# Mutating a minibinder against a glutathione S-transferase family protein

The target was a glutathione S-transferase family protein from Alphaproteobacteria.

Target sequence: MLTVHHLGVSQSERIVWLCEELGIDYVLKHYDRVPPGRGPAPPEYKALHPLGTAPIITDGDVVLPESGAIMEYIIGRYGAGRLAVAPDAPNFADYLFWFHFANASMLPSQTGAPRDGGEESPRAQFMRARSERAWTLVEARLGASAYFAGDELTAADIIMVFNLTTMRVFFPRDLSPYPNILSYLKNHRRAAGLSQSDAEGRPADGVPPELIHPAAVEPQA

Starting binder: DEAVLEILKKNSDIFYEVRFLVINGSKSERLRKYFKKIFESKGYSDEEFDEMLDFVSKHPDALFLQ

Predicted complex (target, then binder):
Amino acid sequence: MLTVHHLGVSQSERIVWLCEELGIDYVLKHYDRVPPGRGPAPPEYKALHPLGTAPIITDGDVVLPESGAIMEYIIGRYGAGRLAVAPDAPNFADYLFWFHFANASMLPSQTGAPRDGGEESPRAQFMRARSERAWTLVEARLGASAYFAGDELTAADIIMVFNLTTMRVFFPRDLSPYPNILSYLKNHRRAAGLSQSDAEGRPADGVPPELIHPAAVEPQA
Amino acid sequence: DEAVLEILKKNSDIFYEVRFLVINGSKSERLRKYFKKIFESKGYSDEEFDEMLDFVSKHPDALFLQ
Repeated sequence: MLTVHHLGVSQSERIVWLCEELGIDYVLKHYDRVPPGRGPAPPEYKALHPLGTAPIITDGDVVLPESGAIMEYIIGRYGAGRLAVAPDAPNFADYLFWFHFANASMLPSQTGAPRDGGEESPRAQFMRARSERAWTLVEARLGASAYFAGDELTAADIIMVFNLTTMRVFFPRDLSPYPNILSYLKNHRRAAGLSQSDAEGRPADGVPPELIHPAAVEPQA
Repeated sequence: DEAVLEILKKNSDIFYEVRFLVINGSKSERLRKYFKKIFESKGYSDEEFDEMLDFVSKHPDALFLQ
């Protein structure tokens, strides 16, 4: 039986979304961070696998970490190839690039880039430049394509949306310079079946900044 | 509404999980049932859970951390 070990506020959101989008049977097991919010995974989560990271699934004797590996496993074993791009399709290379880009290029460039803290080392300067290039590349892609792999939602979008949203809880990024990313996220909300009144649903009093921009209240160094 | 906002302001983990559920699972009755049980275990009523979902769904700024 497929079990998705969901750590709150983590990359495991990708796996839950994938399973729901595919409409497959799975068991959801939820774990809170300690402390709640931005703390590390609890010991019982870390004990699931020697890597000690999220996401993780179990399926009989299988214990499998790594977002990309898990998503390919679920698509292949339970999804009948849905939400992937076939090797003979003209957009196969675009799909592969964006599916792997999320964790191979974009995420690491965020973890190595200091936000502020006075003089930057040469290594920090290189990592910041890599981060800027990654966001610029995403912005350009979403100006040229409706979804990361073309005209339809794929696992490339499911893996990438975390980087554009929840990853920013840990690695703040102002999206105001990125109109194509903002438009994509608005359209994704509609494609994911969110309320049709969302375009009209803005209250007169806005949501407090600390709910929207965690870094705006307490920037991380 | 103000009560919901106070809960979310004081409990960022709750806010982020509600946001996730609205973005990625709002049409899944199965997923709503899973999270409803999780929130009950944390002391939130079914009404509070439904009000949190409704509140966040009406705030596009909060959904995408804009």

Nothing was measured at the bench; every structure and binding outcome here was computed.

## 1. Ile23 to Tyr and Gln66 to Asn

Binder Ile23 only grazed target His188 and Ala192, while the binder's terminal Gln66 rested on target Leu182. Prediction placed the double mutation above the starting binder, and this variant became the parent sequence.

Tyr23 packed against target Val161, His188 and Arg189, and Asn66 lay against target Pro172. The larger ring plausibly reached surface that isoleucine could not, though either mutation could have supplied the gain.

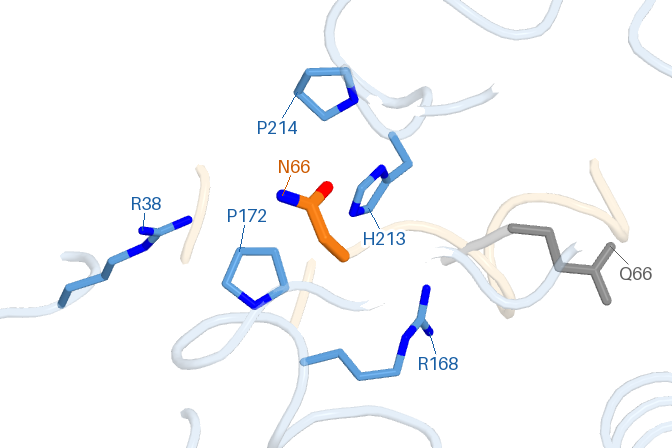
Gln66 to Asn near target Arg168 and Pro172, with the old binder overlaid on the new pose (old side chain gray, new orange, target blue). Here and below, any dashes link polar atoms that lie close in one sampled model; the text counts only contacts that most of the models share.

## 2. Lys9 to Tyr and Phe20 to Glu

Binder Lys9 formed a salt bridge with target Glu210, and Phe20 sat against target Glu13 and Val16. Given both mutations, the binder was expected to bind far worse.

No reliable pose emerged. Losing a salt bridge and bringing a carboxylate beside target Glu13 were both plausible costs.

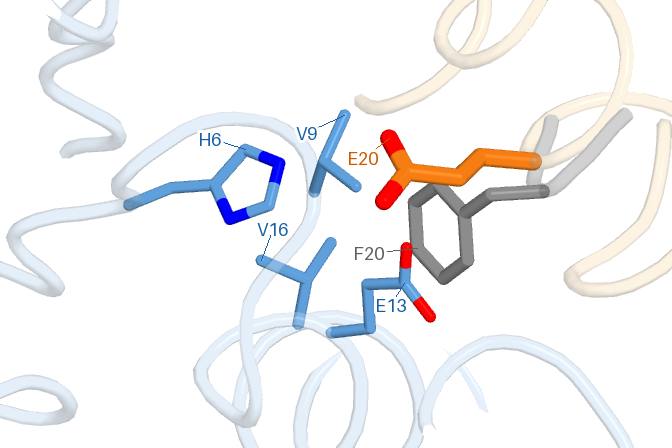
Phe20 to Glu, overlaid on the earlier pose, near target Glu13 and Val16.

## 3. Phe20 to Met and Arg30 to Tyr

Binder Phe20 covered target Glu13 and Val16. Arg30, in the binder's third helix, paired with target Glu20, touched Tyr26 and hydrogen-bonded to the Ile24 backbone. These mutations appeared to impair predicted binding severely.

The binder shifted, with Met20 meeting target His6 and Glu13, and Tyr30 meeting target Tyr26 and Leu28. The new contacts apparently could not make up for the lost phenyl ring and charge pair.

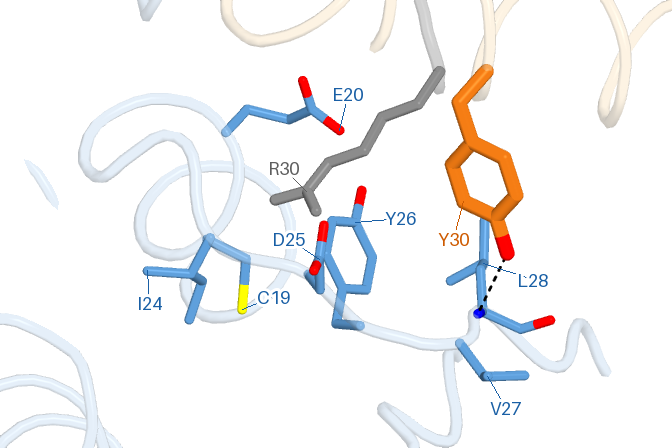
Arg30 to Tyr beside target Glu20, Ile24, Tyr26 and Leu28.

## 4. Tyr23 to Ala and Leu31 to Ala

Binder Tyr23 contacted target Val161, His188 and Arg189, and Leu31 leaned on target Val16 and Glu20. With both alanines in place, computed binding was much weaker than for the parent sequence.

The variant could not be placed with confidence. Cutting two large side chains back to methyl groups probably removed packing at two separate patches.

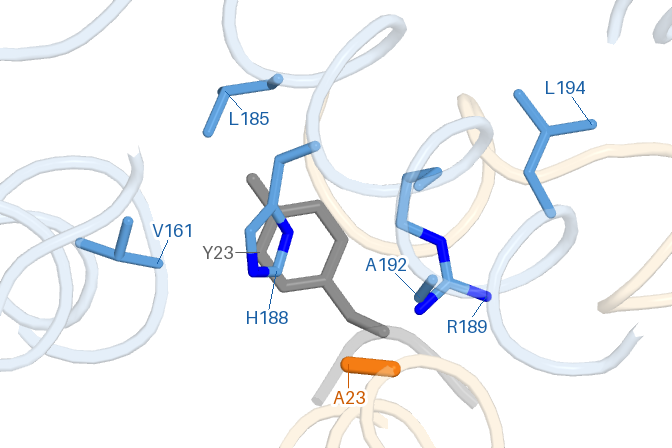
Tyr23 to Ala facing target Val161, His188 and Arg189.

## 5. Glu17 to Leu and Leu31 to Lys

Binder Glu17 hydrogen-bonded to target His6 and His30, despite the like charge of target Asp32 nearby. Leu31 touched target Val16 and Glu20. The calculation put this variant far below the parent sequence.

Its binding geometry remained uncertain. Leucine could not keep the histidine bonds, and lysine may have suited target Val16 poorly, even with an acid close by.

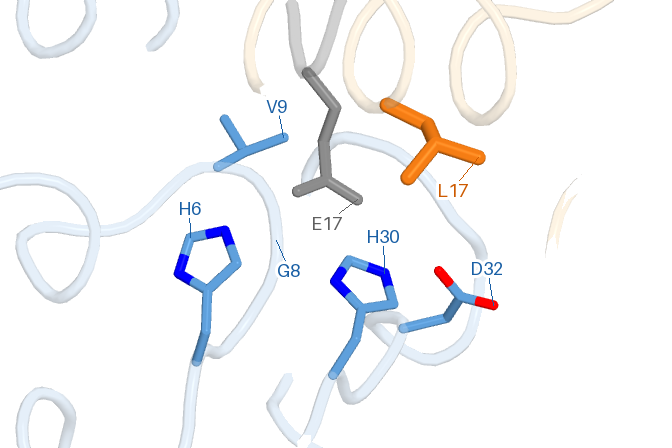
Glu17 to Leu near target His6, His30 and Asp32.

## 6. Phe15 to Leu and Asn66 to Leu

Binder Phe15 lay against target Leu211, and Asn66 against target Pro172. A binder carrying both leucines was predicted to bind much less well.

Neither leucine held a consistent contact, and the pose moved, separating the binder from target Gly37 at Asp13 and from target Pro208 at Phe55. The shorter side chain at position 15 may have fallen short of its hydrophobic partner.

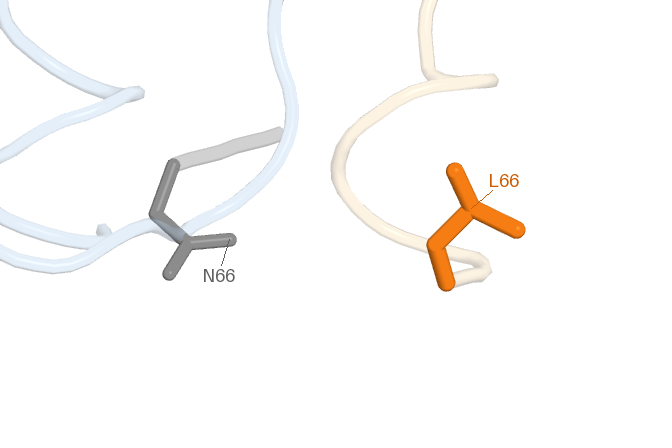
Asn66 to Leu, with the old binder overlaid on the new pose and no target residue close enough to draw.

## 7. Tyr34 to Thr and Asn66 to Trp

Binder Tyr34 packed against target Leu28 and His30 and hydrogen-bonded to their backbone, while Asn66 touched target Pro172. The pair appeared to weaken modelled binding.

Thr34 only brushed target Leu28, whereas Trp66 reached target Thr165, Arg168 and Pro214. Extra contact at the tail seemingly did not repay the lost hold on the target's strand.

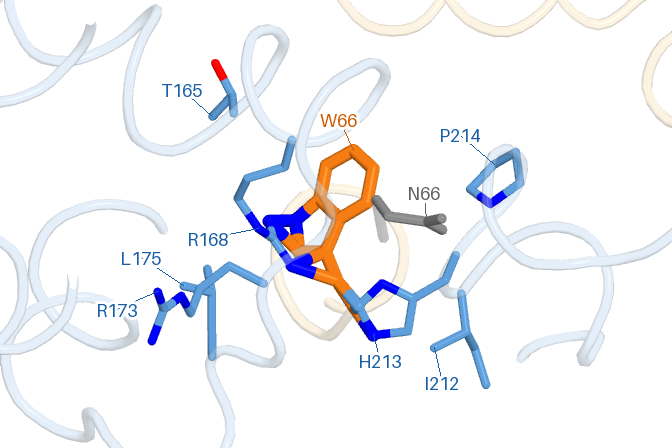
Asn66 to Trp near target Thr165, Arg168 and Pro214, with the old binder overlaid on the new pose.

## 8. Val22 to Tyr and Tyr34 to Asp

Binder Val22 skimmed target Leu194, and Tyr34 held the target strand at Leu28 and His30. With these mutations, predicted binding was weaker than for the parent sequence.

The pose changed, Tyr22 found no lasting partner, and Asp34 scarcely reached target Leu28. As with threonine, a short residue at position 34 probably could not span the gap.

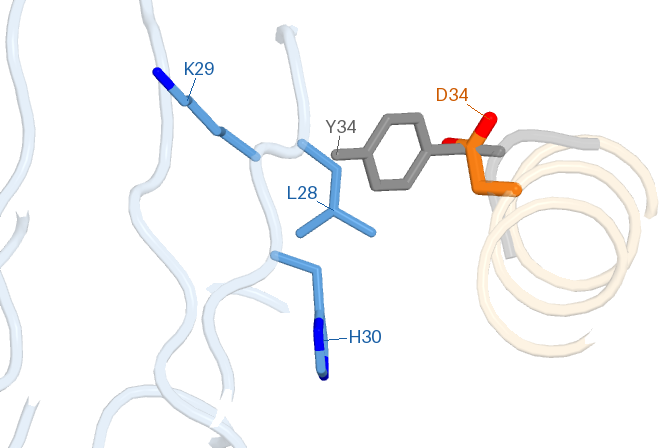
Tyr34 to Asp alongside target Leu28, Lys29 and His30.

## 9. Glu17 to Phe and Phe55 to Leu

Binder Glu17 bonded to target His6 and His30, and Phe55, in the fourth helix, rested on target Pro208. Modelling ranked the variant far beneath the parent sequence.

In a displaced pose, Phe17 still touched target His30 but made no hydrogen bond, and Leu55 had no stable contact. This suggested that packing alone was insufficient at position 17, although the other mutation may have contributed.

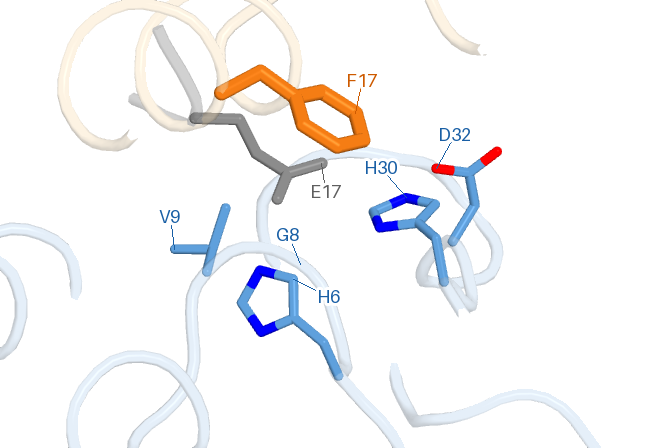
Glu17 to Phe beside target His6, His30 and Asp32.

## 10. Arg19 to Phe and Phe55 to Met

Binder Arg19 made glancing contact with target Thr165, Thr166 and Val169, while Phe55 met target Pro208. With this pair, the binder was expected to bind far more weakly.

Phe19 settled against target Thr165, but Met55 kept no steady contact, and binder Leu63 left target Arg189. Aromatic rings stack well on proline, which might explain why neither leucine nor methionine held that site.

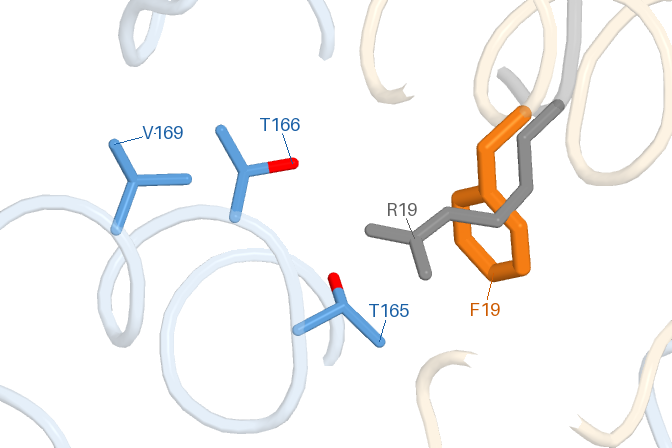
Arg19 to Phe near target Thr165, Thr166 and Val169.

## 11. Lys27 to Arg and Leu31 to Lys

Lys27, in a binder loop, lightly touched target Ala192 and Gly193, and Leu31 sat on target Val16 and Glu20. Together the mutations appeared to damage computed binding badly.

No dependable pose was found. Because the loop mutation was conservative and peripheral, the charge at position 31 was the likelier cause, consistent with variant 5 but never tested alone.

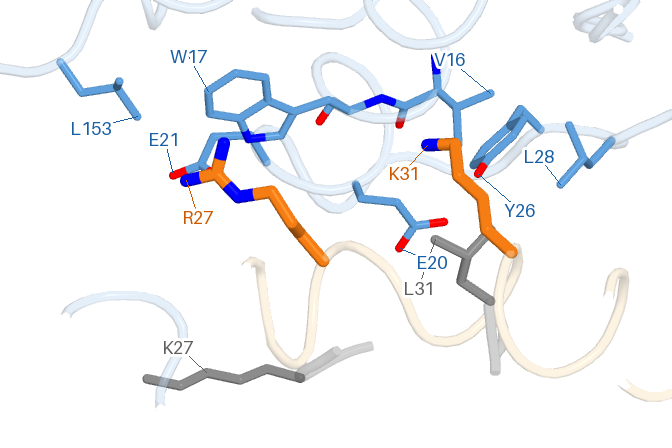
Leu31 to Lys and Lys27 to Arg, overlaid on the earlier pose, with target Val16, Trp17 and Glu20.

## 12. Asp13 to Glu and Glu17 to Arg

Binder Asp13 contacted target Gly37, and Glu17 bridged target His6 and His30. With both replaced, modelled binding fell far short of the parent sequence.

There was no trustworthy pose to interpret. Arginine might have paired with target Asp32, but its bulk and inability to accept the histidines' hydrogen bonds may have mattered more.

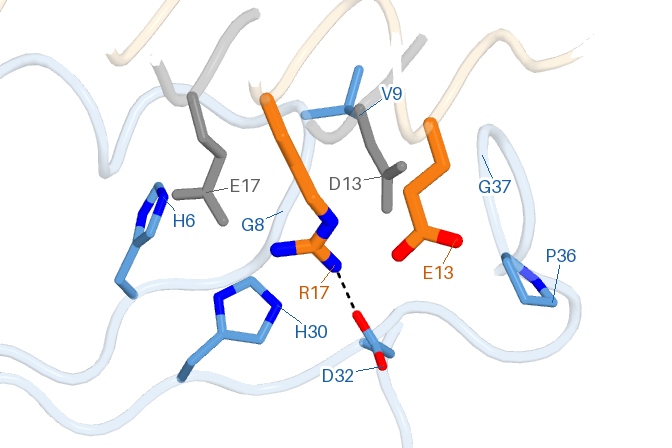
Glu17 to Arg and Asp13 to Glu near target His6, His30, Asp32 and Gly37.

## 13. Tyr16 to Gln and Lys42 to Arg

Binder Tyr16 packed against target Val9 and Val169, and Lys42 formed a salt bridge with target Asp32. The prediction left this variant far behind the parent sequence.

Arg42 kept the salt bridge, but Gln16 retained only target Val169. Losing a ring that spanned both valines seemed the more probable cost.

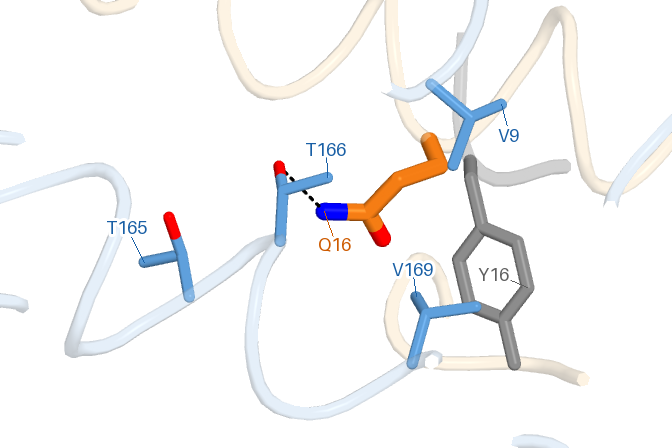
Tyr16 to Gln with target Val9, Thr165, Thr166 and Val169.

## 14. Ser57 to Arg and Asn66 to Gln

The backbone of binder Ser57 hydrogen-bonded to target Arg189, and Asn66 lay on target Pro172. Given these mutations, the binder was predicted to bind worse.

The pose shifted, leaving Arg57 just within reach of target Asp198 and Gln66 against target Arg168. Binder Leu63 lost target Arg189, so disturbed packing around that residue was one possible explanation.

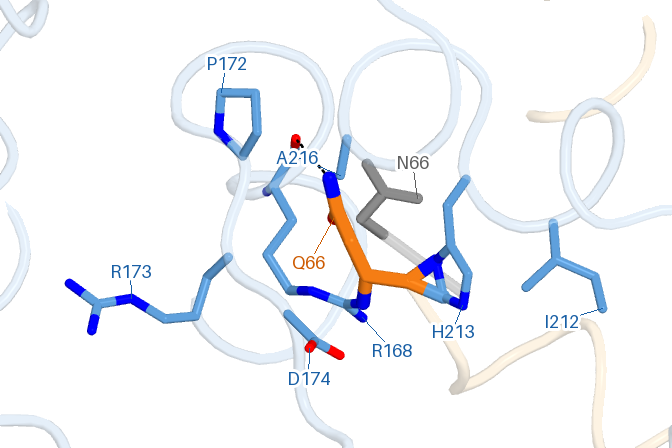
Asn66 to Gln near target Arg168 and Pro172, with the old binder overlaid on the new pose.

## 15. Leu8 to Phe and Asp13 to Asn

Binder Leu8, in the first helix, hardly reached target Leu211, and Asp13 touched target Gly37. The two mutations appeared to improve predicted binding, and both were kept.

Phe8 packed against target Leu211, while Asn13 added target Val9 and a hydrogen bond to the Gly37 backbone. Binder Asn24 and Asn66 gained hydrogen bonds to target Thr165 and Arg173, respectively, although Glu17 lost its bond to target His6, and Tyr23 left target Val161 and His188. Fuller hydrophobic contact and a neutral hydrogen-bond donor could each have helped.

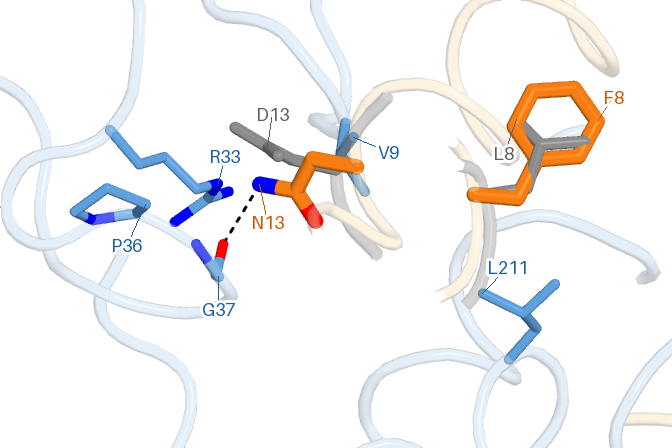
Asp13 to Asn and Leu8 to Phe with target Val9, Gly37 and Leu211.

## What the target wanted from a binder

Variant 15 was the best overall and was predicted to bind far better than the start. It carried Leu8 to Phe, Asp13 to Asn, Ile23 to Tyr and Gln66 to Asn.

Final binder: DEAVLEIFKKNSNIFYEVRFLVYNGSKSERLRKYFKKIFESKGYSDEEFDEMLDFVSKHPDALFLN

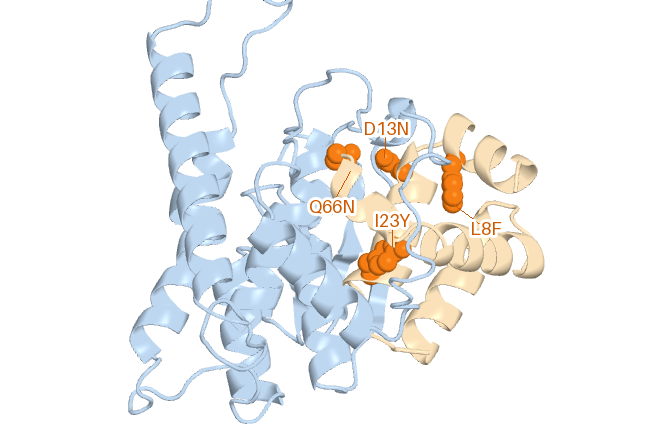
The final complex, with the target pale blue, the binder pale orange and side chains differing from the start as orange spheres.

Since mutations came in pairs, preferences at single positions remained inferences. The predictions favored aromatic binder residues at 8 and 15 against target Leu211, at 16 across target Val9 and Val169, at 20 over target Val16, at 23 against target Arg189, and at 34 along the target strand at Leu28. They also favored hydrophobic leucine at 31.

Among polar binder residues, they favored asparagine at 13 and 66, glutamate at 17 for target His30, and arginine at 30 for target Glu20 and Asp25. They disfavored variants that put charge at 20 or 31, replaced binder Glu17, or gave up interface rings, including binder Phe55, even when new contacts formed elsewhere.